Engineer: The target is an endonuclease domain-containing protein, possibly just one domain of it, and the binder is a nanobody.

Target sequence: MASNEFGAATARESTHNRARRLRRGMTHPERLLWSVLRNRGLGGLKFRRQCPIGSYVVDFYCHERRLVVEVDGESHEGQEKKDARRQEFLQEFGYQVFRVTNDEVLSNLEGVALGIAKAAGVMV

Starting design: QVQLVESGGGVVQPGRSLRLSCAASGSISSLFNVGWYRQAPGKQRELVASIFVLIDVTNYADSVKGRFTISRDNSKNTMYLQMNSLKPEDTAVYYCYAIYISRNPGGYDSVAEYWGQGTQVTVSS

Predicted structure:
């Protein structure tokens, strides 16, 4: 009789480990932006990363302001229809969407951070 | 490289005040965010106060609002945490931190995060 009360598979997937597994999917521009958003770094707002909303997983989300931040690569030329549906879904359910490109994050991180702060209503 | 050095910790009685300082030295890049974290025994490190430097917006943990004040003196490259009305629950190691945005020669930005070694604050009767 083999009893695996804590089965290795079930013991490996804590809520914390699931969140860590999701984090492994970030691109370099996304990680750079996260480094200024994390730990309430942008005006005290709490951002979450890789946040599921409906059938989508958004890059960053601030619940307090219902603000979604998306970092889009330019390799998505054939994805305009899917991107439009994603945008419509988020807006229909009351989310504000702030969208930036990889290049904007890499070459103007301070400007991106200011834009997010403005969208979130943190600007004094 | 930037080095952060905290000072001002100590042992005080409840209701008293302390002022922590965090002096920055070394190479200078654009300062983005500064602040204080604390870690009590057996607890996770938590944000206490921060300054979003670009627009000078401060943020405080709910547990310290109205009692603690974060500030900085640009001429001395020093950040301060004024801690008034101290409670035993404020006992922790306090760490300053700073986030800088660096300018690479190729025109792309990078982010550097620095932490101090920590200073002990003990509030007990």
């Amino acid at each position: 009789m083999a009893s695996n009360e804590f089965g290795a598979a079930t013991a490996r997937e804590s809520t914390h480990n699931r969140a860590r597994r999701l984090r492994r999917g970030m691109t370099h521009p996304e990680r750079l932006l996260w480094s200024v958003l994390r730990n309430r770094g942008l005006g005290g707002l709490k951002f979450r990363r890789q946040c599921p909303i409906g059938s989508y997983v958004v890059d960053f989300y601030c619940h307090e302001r219902r603000l979604v931040v998306e970092v889009d690569g330019e390799s998505h030329e054939g994805q305009e229809k899917k991107d439009a549906r994603r945008q419509e879904f988020l807006q229909e359910f009351g989310y504000q969407v702030f969208r930036v490109t990889n290049d904007e994050v890499l070459s103007n991180l301070e400007g991106v951070a200011l834009g997010i702060a403005k969208a979130a209503g943190v600007m004094v | 490289q930037v080095q952060l050095v905290e000072s001002g910790g100590g042992v005080v009685q409840p209701g008293r005040s302390l002022r922590l300082s965090c002096a920055a030295s070394g190479s200078i890049s654009s300062l983005f965010n500064v602040g204080w974290y604390r870690q009590a025994p057996g607890k996770q490190r938590e944000l206490v106060a921060s300054i979003f430097v670009l627009i000078d917006v401060t943020n405080y943990a709910d547990s310290v609002k109205g009692r603690f004040t974060i500030s900085r003196d640009n001429s001395k490259n020093t950040m301060y945490l004024q801690m008034n009305s101290l409670k035993p629950e404020d006992t922790a190691v306090y760490y300053c931190y700073a986030i800088y945005i660096s300018r690479n020669p190729g025109g792309y930005d990078s982010v550097a995060e620095y932490w101090g070694q920590g200073t002990q604050v003990t509030v007990s009767s």

How does it sit?

Analyst: Every structure and binding effect here is computed, so however plausible, none is a measurement. Numbering runs sequentially along each chain, without an antibody scheme.

The nanobody covers helical surface and a loop spanning target residues 38 to 44. In CDR1, Phe32 lies against the target's Val36 and Ala113. In CDR2, Phe52, Leu54 and Ile55 meet a largely hydrophobic patch including the target's Leu42, Leu114, Ala117 and Met123. CDR3 reaches the target's Leu32 and Leu106, and its Glu113 forms a salt bridge with target Arg38. Framework residues Tyr37 and Leu47 also meet the loop.

Engineer: The first candidate pairs Ser30 to Lys with Ile55 to Val. Ser30 only grazes target Glu110, while Ile55 rests on target Val122 and Met123. What happens?

Analyst: It is predicted to bind better and becomes the reference. Lys30 forms a salt bridge with target Glu110. Val55 keeps Met123, and the binder's Phe52 picks up Val122. The charge pair is a plausible cause, though the edits arrive together.

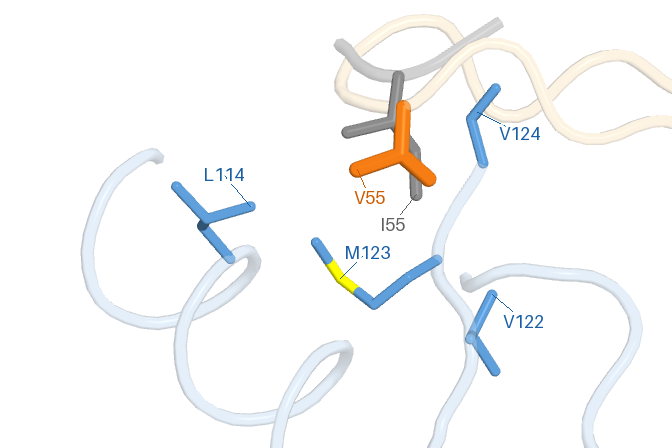
Ile55 to Val near target Leu114, Val122, Met123 and Val124, with the old side chain gray, the new one orange and target residues blue. Here and below, any dashes link polar atoms that lie close in one sampled model; some don't hold up in repeat predictions, and the text doesn't count them.

Engineer: What about Asn33 to Tyr? This CDR1 asparagine touches target Gly41 and hydrogen-bonds to its backbone.

Analyst: Predicted affinity is about the same, so the reference stays. Tyr33 loses the hydrogen bond but lies against target Arg40 and Gly41, and the binder's Tyr97 gains a hydrogen bond to target Asn39. Gains and losses may cancel.

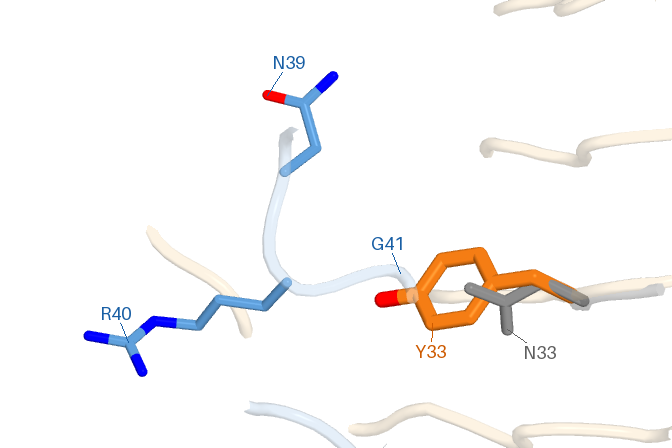
Asn33 to Tyr beside target Asn39, Arg40 and Gly41.

Engineer: And Asn33 to Ile, replacing that same partner of target Gly41?

Analyst: This candidate is predicted to bind far worse. Ile33 still touches Gly41, but its hydrocarbon side chain cannot hydrogen-bond, and the binder's Phe52 shifts off target Gly43 and Val122. Unlike tyrosine, isoleucine seems to offer too little in exchange for the bond.

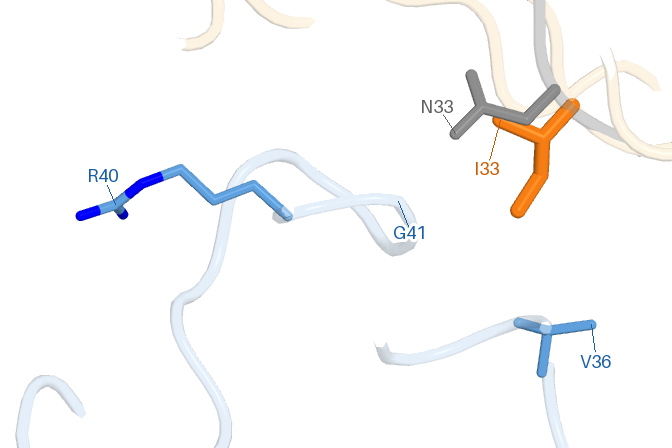
Asn33 to Ile with target Val36, Arg40 and Gly41.

Engineer: How does Asn33 to Thr fare against the Gly41 backbone of the target?

Analyst: Predicted affinity is higher, and this is the new reference. Thr33 keeps both the contact and the hydrogen bond. Elsewhere, Phe32 gains target Leu42, Tyr37 settles against target Asn39, and Glu113 hydrogen-bonds to Asn39 too. Threonine branches like isoleucine but carries a hydroxyl, so a compact polar group probably suits this exposed backbone.

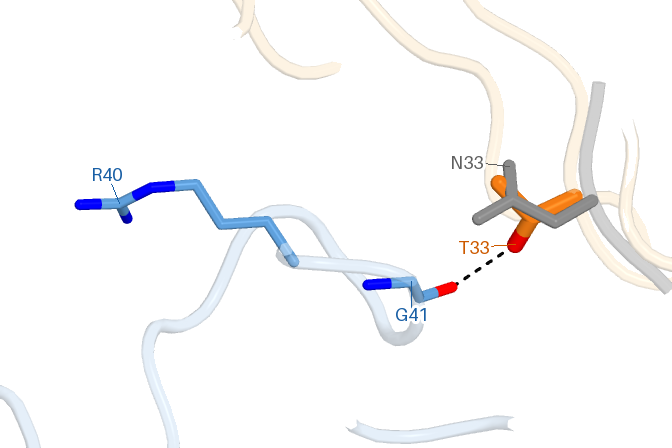
Asn33 to Thr next to target Arg40 and Gly41.

Engineer: Val55 to Ile restores the original CDR2 residue, where valine touches target Met123. Does it matter?

Analyst: Predicted affinity is essentially unchanged, and valine stays. Ile55 touches target Val122 instead, while the binder's Phe32 and Phe52 lose target Leu42. Either side chain seems acceptable, which suggests Lys30 supplied the earlier gain.

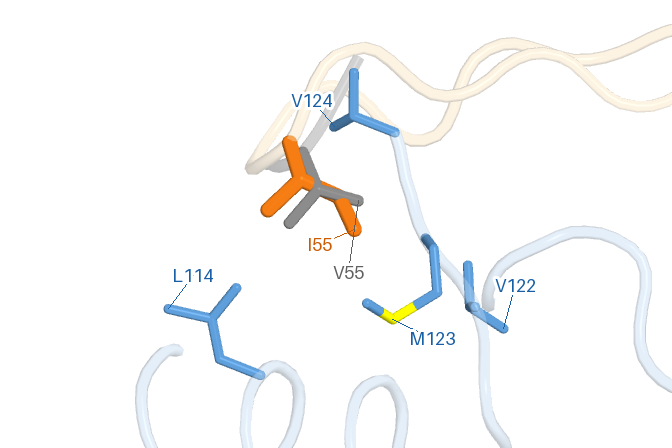
Val55 to Ile among target Leu114, Val122, Met123 and Val124.

Engineer: In CDR3, Tyr108 leans on target Leu106 and Ser107. What does Tyr108 to Phe do?

Analyst: The candidate is predicted to bind worse. Phe108 retains Leu106 but loses Ser107. Only the hydroxyl is removed, so it may help the ring cover that polar neighbor, although no hydrogen bond shows up.

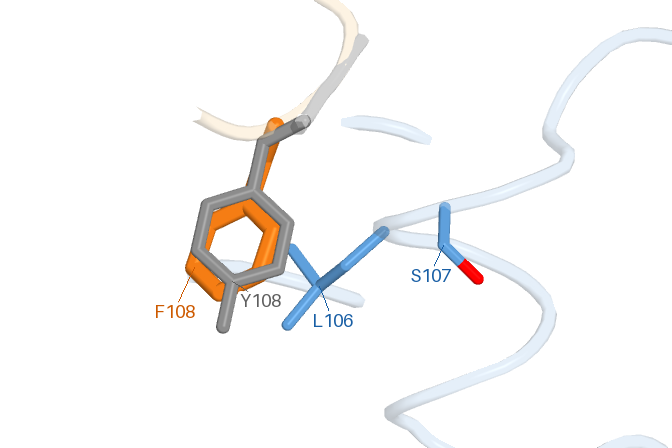
Tyr108 to Phe beside target Leu106 and Ser107.

Engineer: Take Leu54 to Val with Asn59 to Leu, both in CDR2. Leu54 contacts target Glu110 and Leu114, and Asn59 contacts target Gly43 and Gly44.

Analyst: Predicted affinity is much lower. Val54 reaches only Leu114, and Leu59 only Gly43. Valine may be too short, or leucine too greasy for a glycine loop with exposed backbone. The pair cannot tell us which.

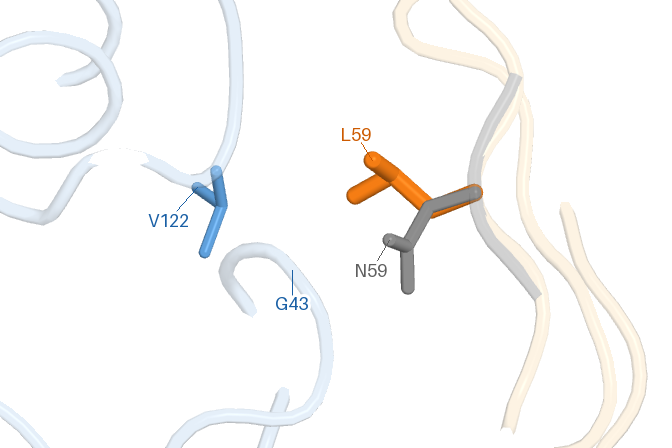
Asn59 to Leu near target Gly43 and Val122, with the old binder overlaid on the new pose.

Engineer: Tyr97, at the base of CDR3, only brushes target Asn39, Arg40 and Gly41. What comes of Tyr97 to Asn?

Analyst: It is predicted to bind far worse. Asn97 makes no stable target contact, Thr33 loses its hold on target Gly41, hydrogen bond included, and Leu54 leaves target Glu110. The ring likely supports neighboring binder residues, a role its own light contact would not reveal.

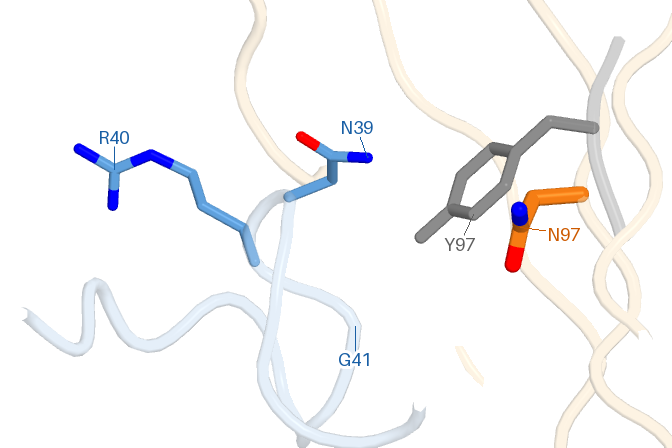
Tyr97 to Asn near target Asn39, Arg40 and Gly41.

Engineer: The binder's Asp109, in CDR3, makes a backbone-to-backbone hydrogen bond with target Leu106. It also touches target Leu109 and hydrogen-bonds to its backbone. What about Asp109 to Leu?

Analyst: Predicted affinity drops sharply, and the nanobody cannot be placed reliably, so there are no new contacts to read. Losing a polar side chain may contribute, but the cause is uncertain.

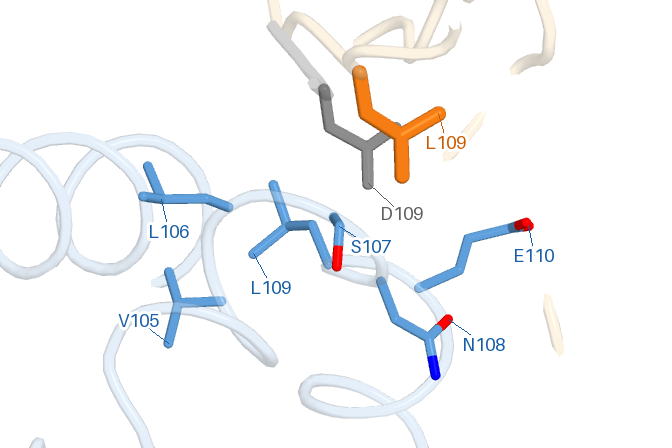
Asp109 to Leu, overlaid on the earlier design's pose, with target residues Val105 through Glu110.

Engineer: Consider Phe32 to Thr plus Asn59 to Thr. Phe32 sits against target Val36, Leu42 and Ala113, and Asn59 against target Gly43 and Gly44.

Analyst: Together they are predicted to bind worse. Thr32 has no lasting target contact, while Thr59 touches Gly44 and hydrogen-bonds to the Gly43 backbone. Vacating the hydrophobic patch may cost more than the bond returns, though neither edit is isolated.

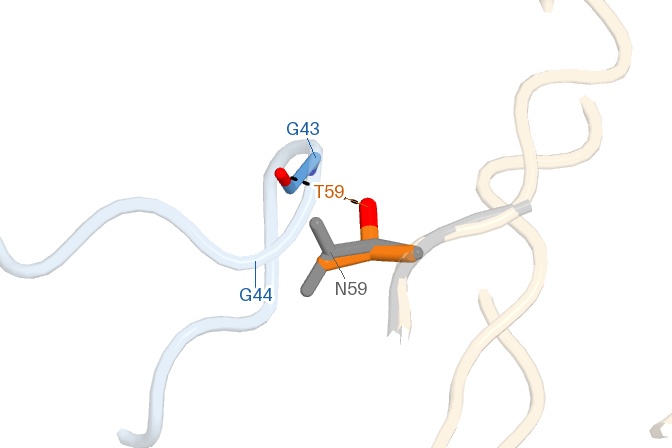
Asn59 to Thr by target Gly43 and Gly44, with the old binder overlaid on the new pose.

Engineer: Now Ile99 to Leu with Tyr108 to Arg, both in CDR3. Ile99 skims target Ser35, Val36 and Gly41, and Tyr108 rests on target Leu106 and Ser107.

Analyst: This candidate's predicted affinity is far lower. Leu99 contacts target Val36, but the binder's Val111 loses it, and Arg108 makes only glancing contact with target His28 and Leu106. A flexible, charged chain is probably a poor substitute for the ring, but either edit could be responsible.

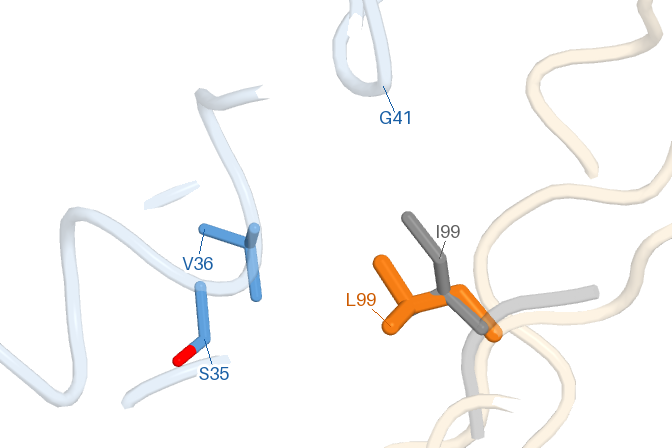
Ile99 to Leu near target Ser35, Val36 and Gly41.

Engineer: What about Phe32 to Tyr, in the patch formed by target Val36, Leu42 and Ala113?

Analyst: It is predicted to bind about equally well, so phenylalanine stays. Tyr32 keeps Val36 and Ala113, trades Leu42 for target Gly41, and hydrogen-bonds to the Val36 backbone. The ring appears to matter most, with the new bond perhaps just repaying the cost of burying a hydroxyl.

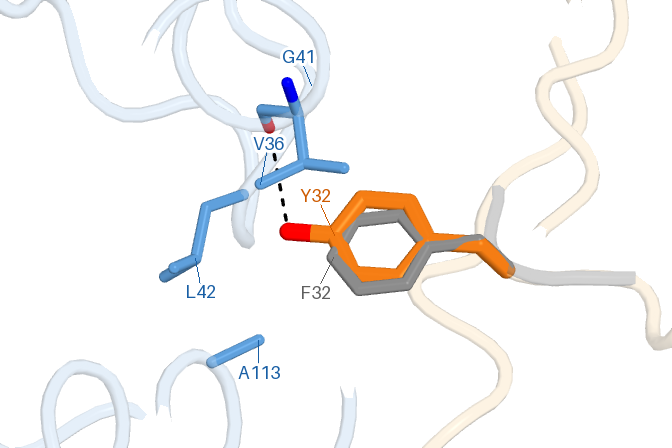
Phe32 to Tyr among target Val36, Gly41, Leu42 and Ala113.

Engineer: And Asp109 to Tyr, where the aspartate bonds to the backbones of target Leu106 and Leu109?

Analyst: The candidate is predicted to bind better and takes over as the reference. Tyr109 keeps the Leu106 backbone bond. It gives up the bond to target Leu109, but spreads across target Ser107, Asn108, Leu109 and Glu110 and hydrogen-bonds to Glu110. The binder's Ile99 also gains target Val36 and Gly41. A broad ring with a polar tip probably suits this mixed surface, and removing a negative charge near Glu110 may help, though leucine shows that is not enough.

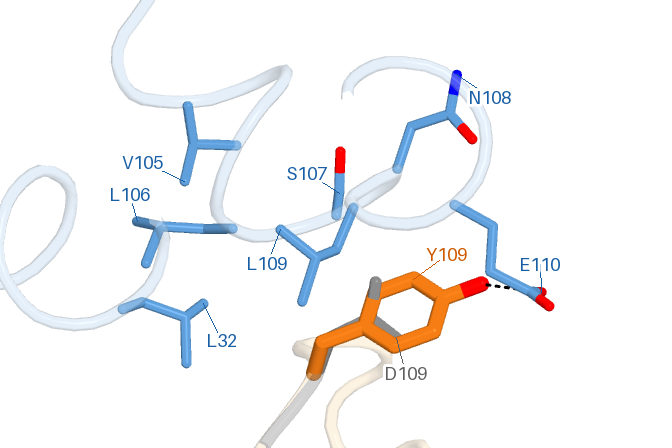
Asp109 to Tyr with target Leu32 and residues Val105 through Glu110.

Engineer: With that ring covering target Ser107 through Glu110, what does Tyr109 to Val give?

Analyst: Predicted affinity is lower. Val109 keeps the backbone bond to target Leu106 and the contact with target Leu109, but loses the wider coverage and the Glu110 hydrogen bond. The backbone bond survives without the ring, so tyrosine's advantage likely lies in its reach and hydroxyl.

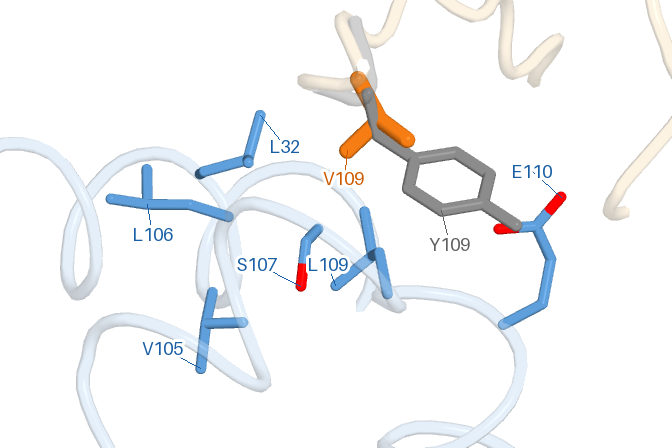
Tyr109 to Val near target Leu32, Leu106, Leu109 and Glu110, with the old binder overlaid on the new pose.

Engineer: What about Ser50 to Tyr with Leu54 to Val? In CDR2, Ser50 just brushes target Gly44, and Leu54 meets target Glu110 and Leu114.

Analyst: The pair is predicted to bind far worse, with no trustworthy arrangement of the complex. Tyrosine might crowd the glycine loop. Val54 appears in both pairs tried here and is suspect too, but it never appears alone.

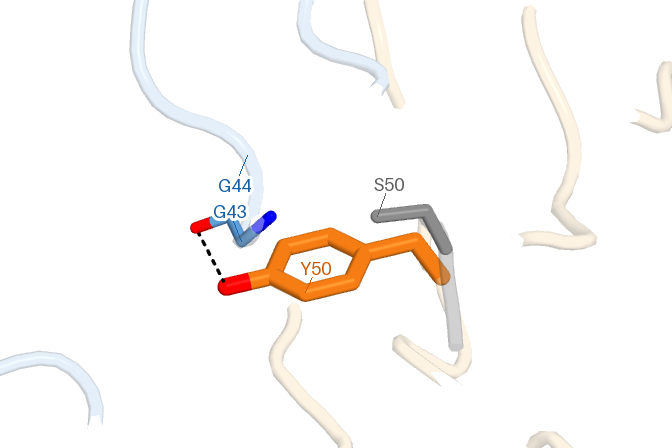
Ser50 to Tyr beside target Gly43 and Gly44.

Engineer: Which design comes out best overall?

Analyst: The one carrying Ser30 to Lys, Asn33 to Thr, Ile55 to Val and Asp109 to Tyr. It is predicted to bind far better than the start, with a confidently modelled interface.

Final design: QVQLVESGGGVVQPGRSLRLSCAASGSISKLFTVGWYRQAPGKQRELVASIFVLVDVTNYADSVKGRFTISRDNSKNTMYLQMNSLKPEDTAVYYCYAIYISRNPGGYYSVAEYWGQGTQVTVSS

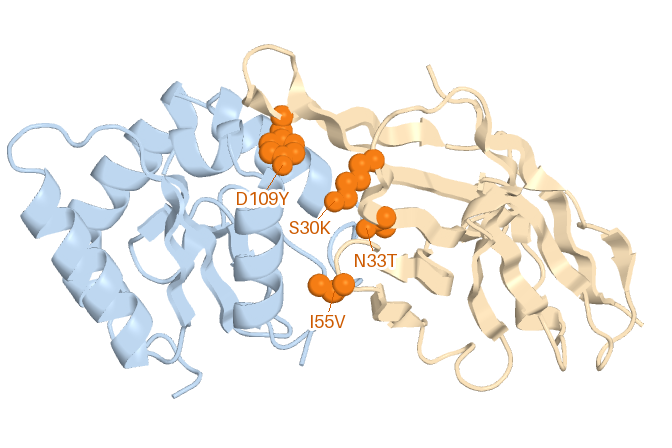
The final complex, with the target pale blue, the binder pale orange and side chains that differ from the start as orange spheres.

Engineer: So what does this target want from a binder?

Analyst: Around target Glu110, the predictions favor tyrosine at binder position 109 and probably lysine at 30. Against the target's glycine loop, they favor a small hydrogen-bonding residue at 33, best threonine, with the binder's Tyr97 as apparent support. Target Val36 and Ala113 suit an aromatic ring at binder position 32, and target Leu106 and Ser107 suit tyrosine at 108. In CDR2, Phe52, Leu54 and either valine or isoleucine at 55 cover the hydrophobic patch, while the binder's Glu113 keeps its salt bridge to target Arg38.

In the binder, the predictions disfavor isoleucine at 33, asparagine at 97, phenylalanine at 108, and leucine or valine at 109. Shrinking 32 or 54, enlarging 50 and placing arginine at 108 also look risky, though that evidence comes only from paired edits.